# Mutating a minibinder against a Flavobacterium MepB family protein

The target was a MepB family protein from Flavobacterium.

Target sequence: MPTEKTVIDLLPKQLKVIKEAFYDSNKLKITQLTINAESKEYEACAFLLNNKKVVYRQAKITPTKSGQFVTIWKRNSAGITAPFDEEDDFDYFVITVINNEKIGQFIFPKTVLNAKGIISHNSKTGKRGMRVYAPSDAIFSKQAIQTQKWQADFFYVLTEENSAVMKSFRELF

Starting binder: HLSLEELKNEIRKILYEEVEKNFPKYLAEKAEELAAAGKSKAEIEEALDKEDKLFSPMLDAINKFVASL

Predicted starting complex, target first:
Amino acid sequence: MPTEKTVIDLLPKQLKVIKEAFYDSNKLKITQLTINAESKEYEACAFLLNNKKVVYRQAKITPTKSGQFVTIWKRNSAGITAPFDEEDDFDYFVITVINNEKIGQFIFPKTVLNAKGIISHNSKTGKRGMRVYAPSDAIFSKQAIQTQKWQADFFYVLTEENSAVMKSFRELF
Amino acid sequence: HLSLEELKNEIRKILYEEVEKNFPKYLAEKAEELAAAGKSKAEIEEALDKEDKLFSPMLDAINKFVASL
């Protein structure tokens, strides 16, 4: 890559906005950026956020259904789609959700992803896509209610700029 | 100087991308059909919870198809 390009010039479009609006003012630095060749619809990339290894996605709204869909697959050593695995070298999934100018991020630790069967563990296959539900999403099915409930512990609203929320958010990295 | 396996991986890339692009659109159209049929919001969401599960099998089908070439 040209040495004059900054990380900013290489970032997926919405992640760049989030970095400039929220990360920079909170001393959160993106380094070691790797842009995925695939899943560009979901802004797929990986990076260090300060000291934590991040697998990054932006979820997509499905009109008429609550929550947002996101892909969370990689290419395995054979070049074929696979879920992420507990042995993979990352600390968090960071999944951006945007709705009506509100921006939030789910910060899922690997241990939680493992416990919820989202990543592969002990011969149990993880998932290649998942749905995320912001706490404010209106939901109606039992499955969605259960998912929203556990996901809420890992959700951070960025656009409200609440100082306690932003302090807790910064301390994750 | 693509090998056969490199060519297959390029085909997978194209097909994975098309599924990722179009799967949310498919879900939206399914929801609109169910709403037009008079289904409640809960019934629609339960049906779409099942449809969400099709994503991984679609990727598996691509893998099987490309492997057969």

Every structure and effect described here comes from computational prediction rather than measurement.

## Lys13→Tyr + Lys21→Gln + Glu46→Asp + Asp52→Gln

All told, this mutant was predicted to bind far more weakly than the starting design. The binder's Lys13 and Lys21, on helix 1, had rested against the target's Glu38 and Glu41. On helix 2, Glu46 had touched target Ser141, and Asp52 had formed a salt bridge with target Arg131. The mutant could not be reliably placed, though removing three charges that faced opposite ones may have hurt. The starting design remained the incumbent, the best so far.

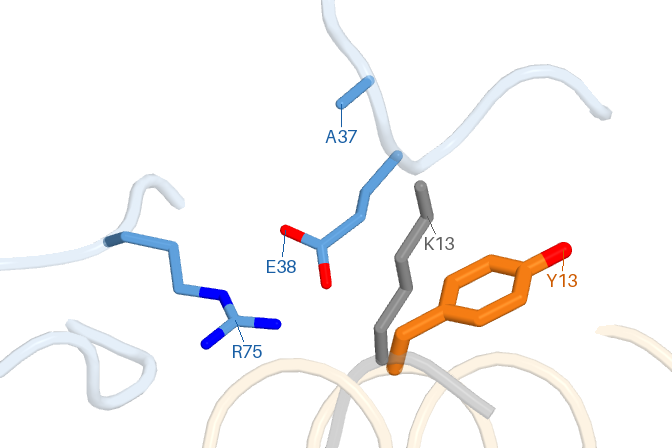
Lys13→Tyr near target Ala37, Glu38 and Arg75, with the mutant laid onto the earlier pose (old side chain gray, new one orange, target residues blue). Each close-up shows one of several predicted models, with close polar atoms joined by dashes; the text goes by what most predictions agree on, which may be fewer bonds.

## Ala28→Val + Glu45→Asp + Leu48→Arg + Ser56→Val

Put simply, these mutations made the modelled binder stick far less tightly, and they were dropped. Binder Glu45 had hydrogen-bonded to the target's Ser66, Phe140 and Ser141, while Ala28, Leu48 and Ser56 had met target Pro63, Lys65 and, faintly, Arg128. No dependable binding arrangement emerged. An arginine beside Lys65 might have been repelled, but the cause could not be isolated.

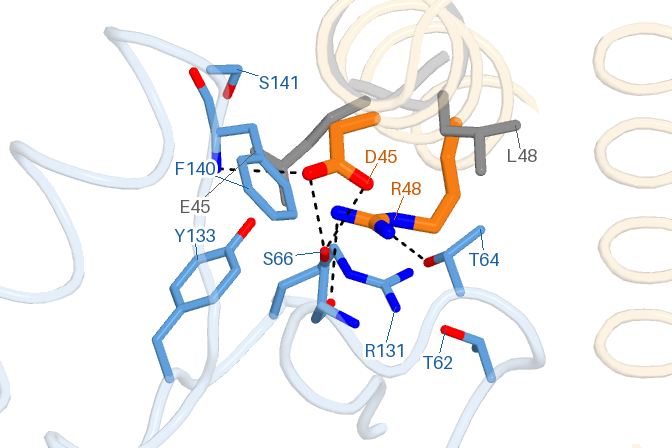
Glu45→Asp and Leu48→Arg with target residues including Thr64, Ser66, Arg131 and Phe140.

## Lys53→Glu

The binder was changed by Lys53→Glu, and the predicted result was stronger binding. The lysine, on helix 2, had only grazed the target's Gln143, whereas the glutamate made a salt bridge with target Lys127. Nearby, binder Ser56 gained a hydrogen bond to target Arg128, although helix 1 lost a few contacts. A negative charge probably suited this basic loop better. The mutant became the incumbent.

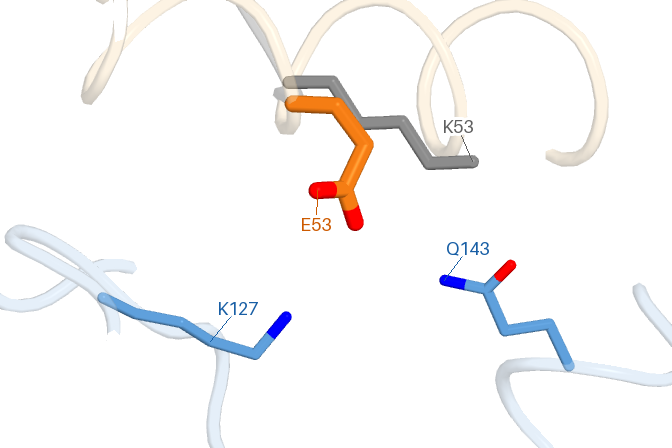
Lys53→Glu with target Lys127 and Gln143.

## Lys13→His + Glu45→Asp

Once these mutations were made, the binder was expected to grip more tightly than the incumbent. His13 hydrogen-bonded to the target's Glu38, which the lysine by then only brushed. The shorter Asp45 gave up contacts with target Ile139 and Ser141, but kept hydrogen bonds to Ser66 and the Phe140 backbone. It also gained a salt bridge with target Lys65, while binder Asp52 lost its own.

Either mutation could have supplied the gain, and both were carried forward. Glu45→Asp had also been in the second mutant, so its companions there now looked the likelier culprits.

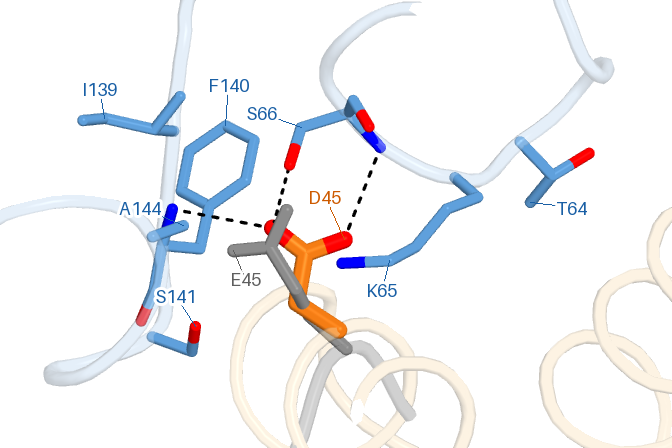
Glu45→Asp with target residues including Lys65, Ser66, Phe140 and Ser141.

## Arg12→Trp

For this mutant, predicted affinity fell far below the incumbent's. Arg12, on helix 1, had lain against the target's Ile80. The tryptophan instead met target Trp73 and Thr81, while binder Tyr16 lost its contacts with target Arg75 and Thr81, including a hydrogen bond to the Thr81 backbone. The bulky ring seems to have displaced a well-seated neighbour, and Arg12 stayed.

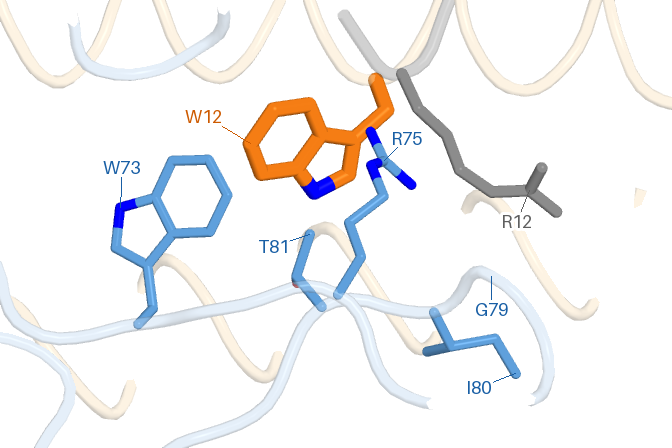
Arg12→Trp with target Trp73, Arg75, Gly79, Ile80 and Thr81.

## Glu17→Pro + Glu20→Asp + Ala28→Gly + Leu59→Met

All told, this mutant was computed to bind more strongly, and it became the incumbent. On helix 1, Asp20 kept the glutamate's hydrogen bonds to the target's Ser39, Thr71 and Trp73, lost one to the Ser39 backbone, and added contacts with Tyr42. Pro17 still touched target Glu38, without the old hydrogen bond to Ser39, and Gly28 had little contact left with target Pro63. On helix 2, Met59 added target Thr81 to the leucine's partners, Trp73 and Arg128.

The shorter acid may have let helix 1 settle closer, since binder Lys21, Pro24 and Leu27 all gained contacts. This mutant alone could not apportion the credit.

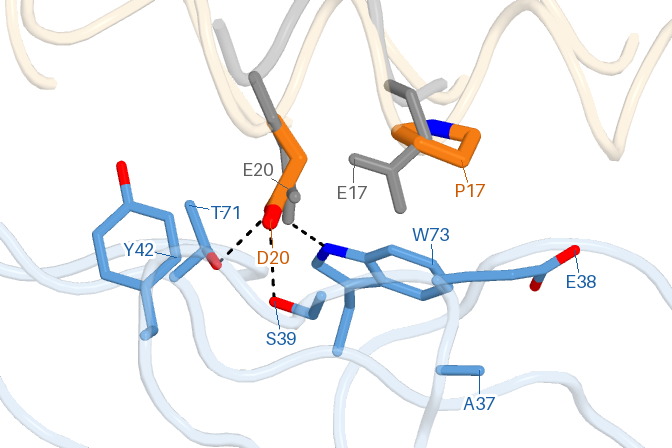
Glu20→Asp and Glu17→Pro with target residues including Glu38, Ser39, Tyr42, Thr71 and Trp73.

## Asp20→Glu + Lys41→Ala

Put simply, this pair made the binder stick less tightly in the prediction, and it was not kept. Glu20 retained the aspartate's partners, and Ala41, on helix 2, still touched the target's Phe140. Elsewhere, some contacts appeared, but binder Leu27 and Asp52 left target Phe69, and Asn63 lost a hydrogen bond to target Thr81. The mutated residues' own contacts did not explain the decline.

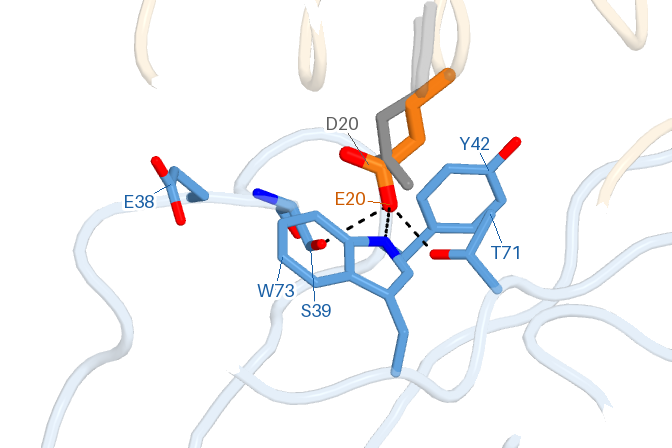
Asp20→Glu with target Glu38, Ser39, Tyr42, Thr71 and Trp73.

## Asp20→Glu

The binder was changed by Asp20→Glu alone, and predicted binding suffered. The glutamate still hydrogen-bonded to the target's Ser39, Thr71 and Trp73, but no longer nestled against Trp73. With the charge unchanged, the extra methylene was apparently a poorer fit. Asp20 stayed, and now looked like a contributor to the earlier gain.

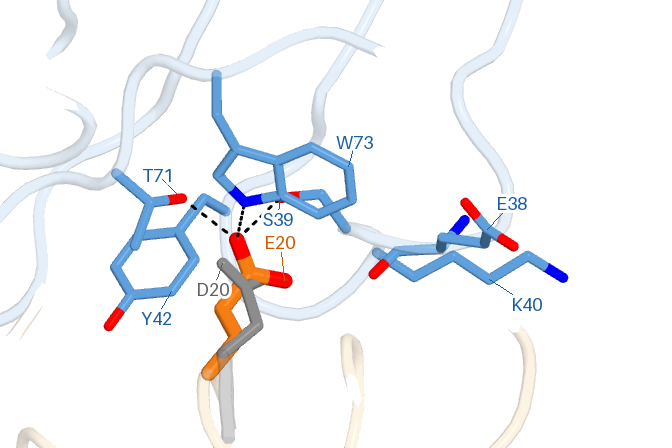
Asp20→Glu with target Glu38, Ser39, Lys40, Tyr42, Thr71 and Trp73.

## Asp45→Met

Once Asp45→Met was made, the binder was expected to grip far more loosely than the incumbent. The methionine lay against the target's Thr64, Lys65 and Phe140, but the salt bridge to Lys65 and all the aspartate's hydrogen bonds were gone. Binder Leu27 and Ile44 also lost contacts. Nonpolar contact seemed a poor substitute for a carboxylate engaging two target loops, so Asp45 was retained.

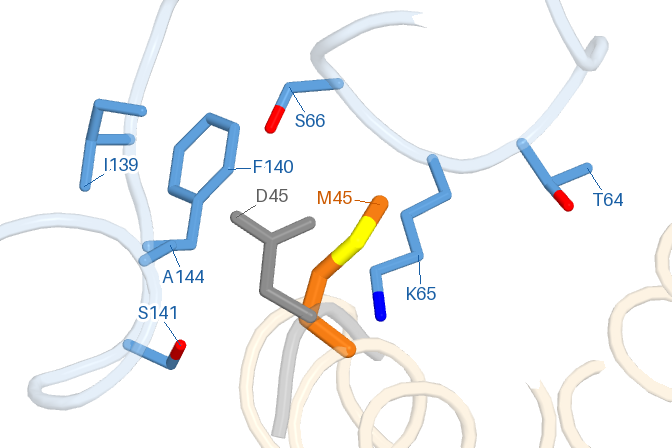
Asp45→Met with target residues including Thr64, Lys65, Ser66 and Phe140.

## Asp20→Leu + Phe55→Val

For this mutant, computed affinity dropped steeply, leaving the incumbent in place. Leu20 touched the target's Thr71 and Trp73 but could make no side-chain hydrogen bonds. Phe55, on helix 2, had spanned target Phe69, Thr71, Trp73 and Arg128, whereas the small valine reached only Phe69. Both lost polar bonds and lost aromatic coverage plausibly mattered.

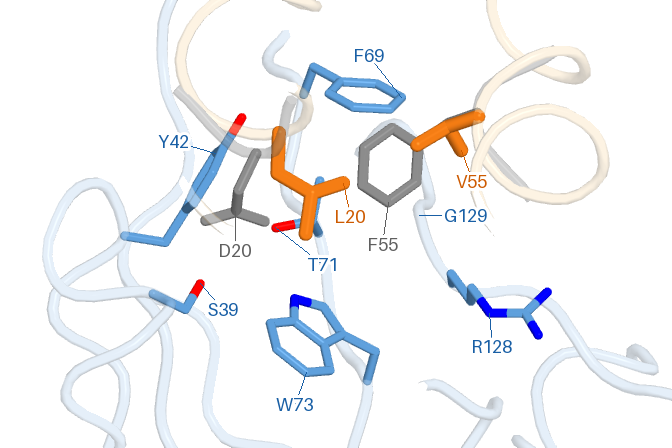
Asp20→Leu and Phe55→Val with target residues including Ser39, Phe69, Thr71, Trp73 and Arg128.

## Tyr16→Met + Glu32→Gln + Glu46→Leu + Asp52→Leu

All told, this mutant was predicted to bind much more weakly, and it was set aside. Tyr16 had covered the target's Trp73, Arg75, Ile80 and Thr81, whereas methionine touched only Thr81 and lost the hydrogen bond to its backbone. Leu52 stayed against target Phe69 and Arg131 without the salt bridge. Positions 32 and 46, already peripheral, drew further away from the target. The losses at 16 and 52 were the likeliest causes, though neither was tested alone.

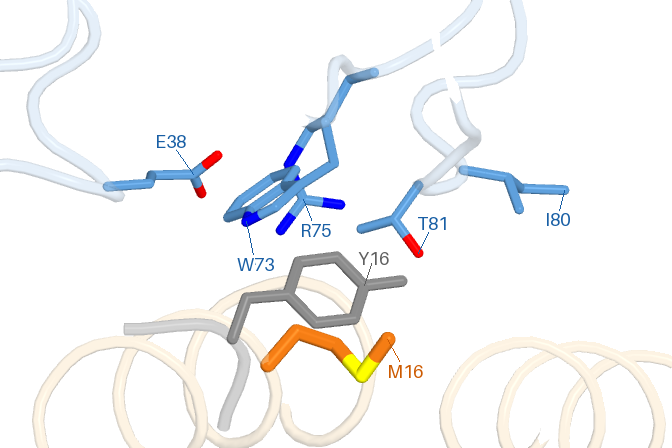
Tyr16→Met with target Glu38, Trp73, Arg75, Ile80 and Thr81.

## His13→Ser + Lys39→Ala + Ser56→Asp + Met59→Leu

Put simply, these mutations left the modelled binder sticking about as before, and the incumbent stood. Ser13 lost the hydrogen bond to the target's Glu38, and Leu59 lost contact with target Trp73. Asp56, however, gained a salt bridge with target Arg128, already the serine's partner. Binder position 39, in a loop, made no lasting contact either way. Gains and losses may have cancelled, or each may have been small.

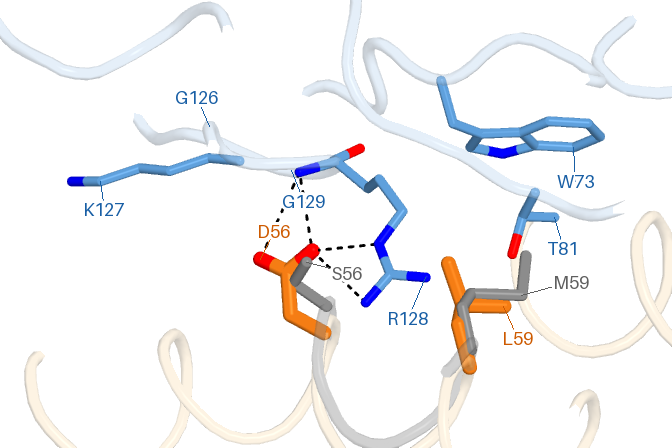
Ser56→Asp and Met59→Leu with target residues including Trp73, Thr81, Lys127 and Arg128.

## Tyr16→Asn + Asp20→Asn + Asp45→Gln + Asp60→Leu

The binder was changed at these four positions, and predicted binding was severely impaired. The mutations removed Tyr16's broad ring, neutralized Asp20, and took away the charges that paired Asp45 with target Lys65 and Asp60 with target Arg128. The prediction settled on no trustworthy placement, so it could not show whether the amides preserved any hydrogen bonds. None of the four was kept.

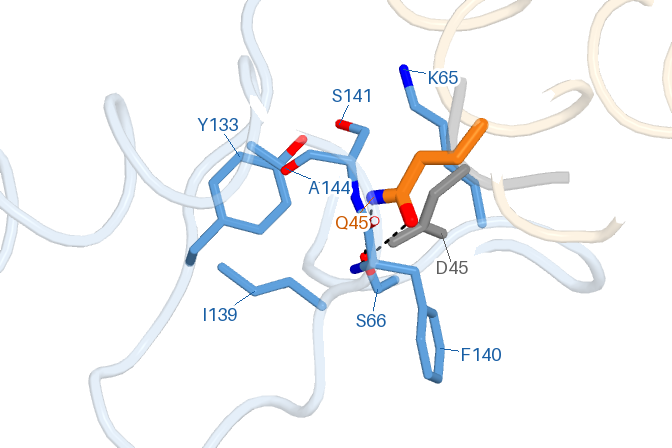
Asp45→Gln with target residues including Lys65, Ser66, Phe140 and Ser141.

## Leu48→Phe

Once Leu48→Phe was made, the binder was expected to grip more loosely than the incumbent. Both side chains lay against the target's Lys65, but with phenylalanine present, binder Asp45 and Asp49 lost their salt bridges to that lysine. The ring may have nudged Lys65 out of position, and a new bridge from binder Glu51 to target Arg131 did not compensate. Leu48 stayed.

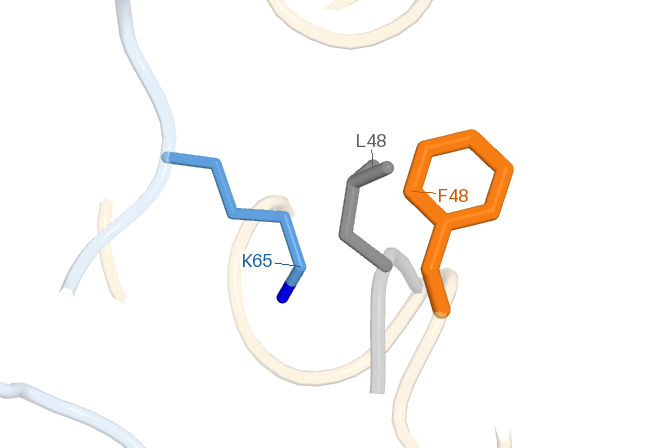
Leu48→Phe with target Lys65.

## Asn9→Tyr + Leu27→Met + Asp45→Tyr + Glu46→Lys

For this mutant, predicted affinity fell sharply, and the incumbent was unchanged. Asn9 had hydrogen-bonded to the target's Arg75, Leu27 had touched target Thr62 and Phe69, and Asp45 and Glu46 had met the loop around target Ser141. The binder shifted position, and none of the replacements held a steady contact. Losing Asp45 was a reasonable suspect, given the methionine result.

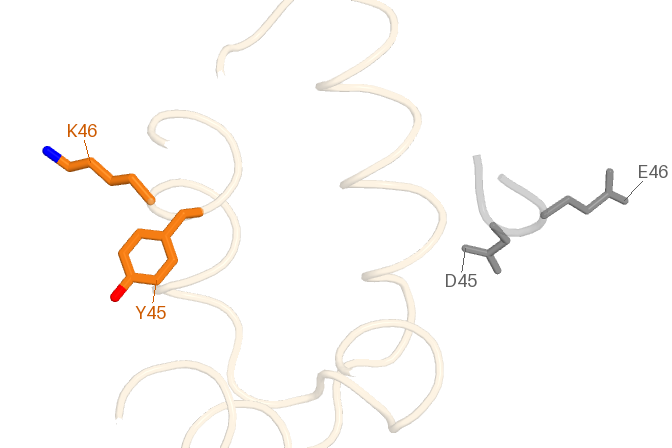
Asp45→Tyr and Glu46→Lys, with the old binder laid onto the new pose and no target residue near enough to draw.

## Asp52→Trp + Ser56→Glu

All told, this mutant was computed to bind far more weakly and was not adopted. Trp52 kept contact with the target's Phe69 and Arg131 but lost the salt bridge. Glu56 gained one with target Arg128, and binder Asp49 picked up Arg131, yet binder Leu27 and Ala42 lost their target contacts. Since an acid at 56 had been tolerated in another combination, the bulky, uncharged tryptophan was the likelier problem.

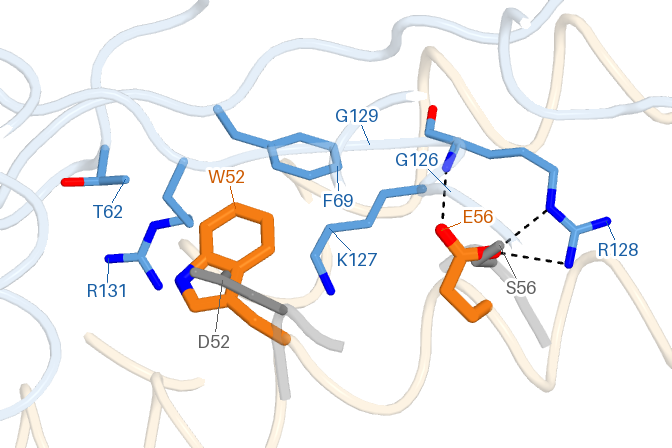
Ser56→Glu and Asp52→Trp with target residues including Phe69, Lys127, Arg128 and Arg131.

## The final design and what the target wants

The best design was the sixth mutant, predicted to bind far more strongly than the start. It carried Lys13→His + Glu17→Pro + Glu20→Asp + Ala28→Gly + Glu45→Asp + Lys53→Glu + Leu59→Met.

Final binder: HLSLEELKNEIRHILYPEVDKNFPKYLGEKAEELAAAGKSKAEIDEALDKEDELFSPMMDAINKFVASL

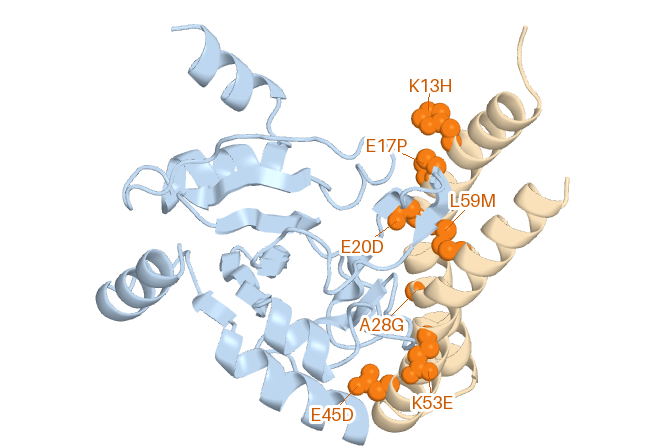
The final complex, with the target pale blue, the binder pale orange and side chains that differ from the start shown as orange spheres.

The predictions favored short acids at two binder positions: Asp20, hydrogen-bonded to the target's Ser39, Thr71 and Trp73, and Asp45, engaging target Lys65, Ser66 and Phe140. Lengthening the first or making the second nonpolar weakened predicted binding even without other changes.

They also favored an acidic helix 2, with Asp49, Asp52 and Asp60 facing the target's Lys65, Arg131 and Arg128. Glutamate beat lysine at 53, although its bridge to target Lys127 did not persist in the final model. Every mutant that neutralized Asp52 fared poorly, always with other mutations present.

Binder Tyr16 and Phe55 supplied broad aromatic contact around the target's Trp73 and appeared worth keeping, while positions 13, 56 and 59 seemed more forgiving. The predictions argued against adding large rings at 12 or 48, where each made contacts of its own but cost its neighbours their hydrogen bonds or salt bridges.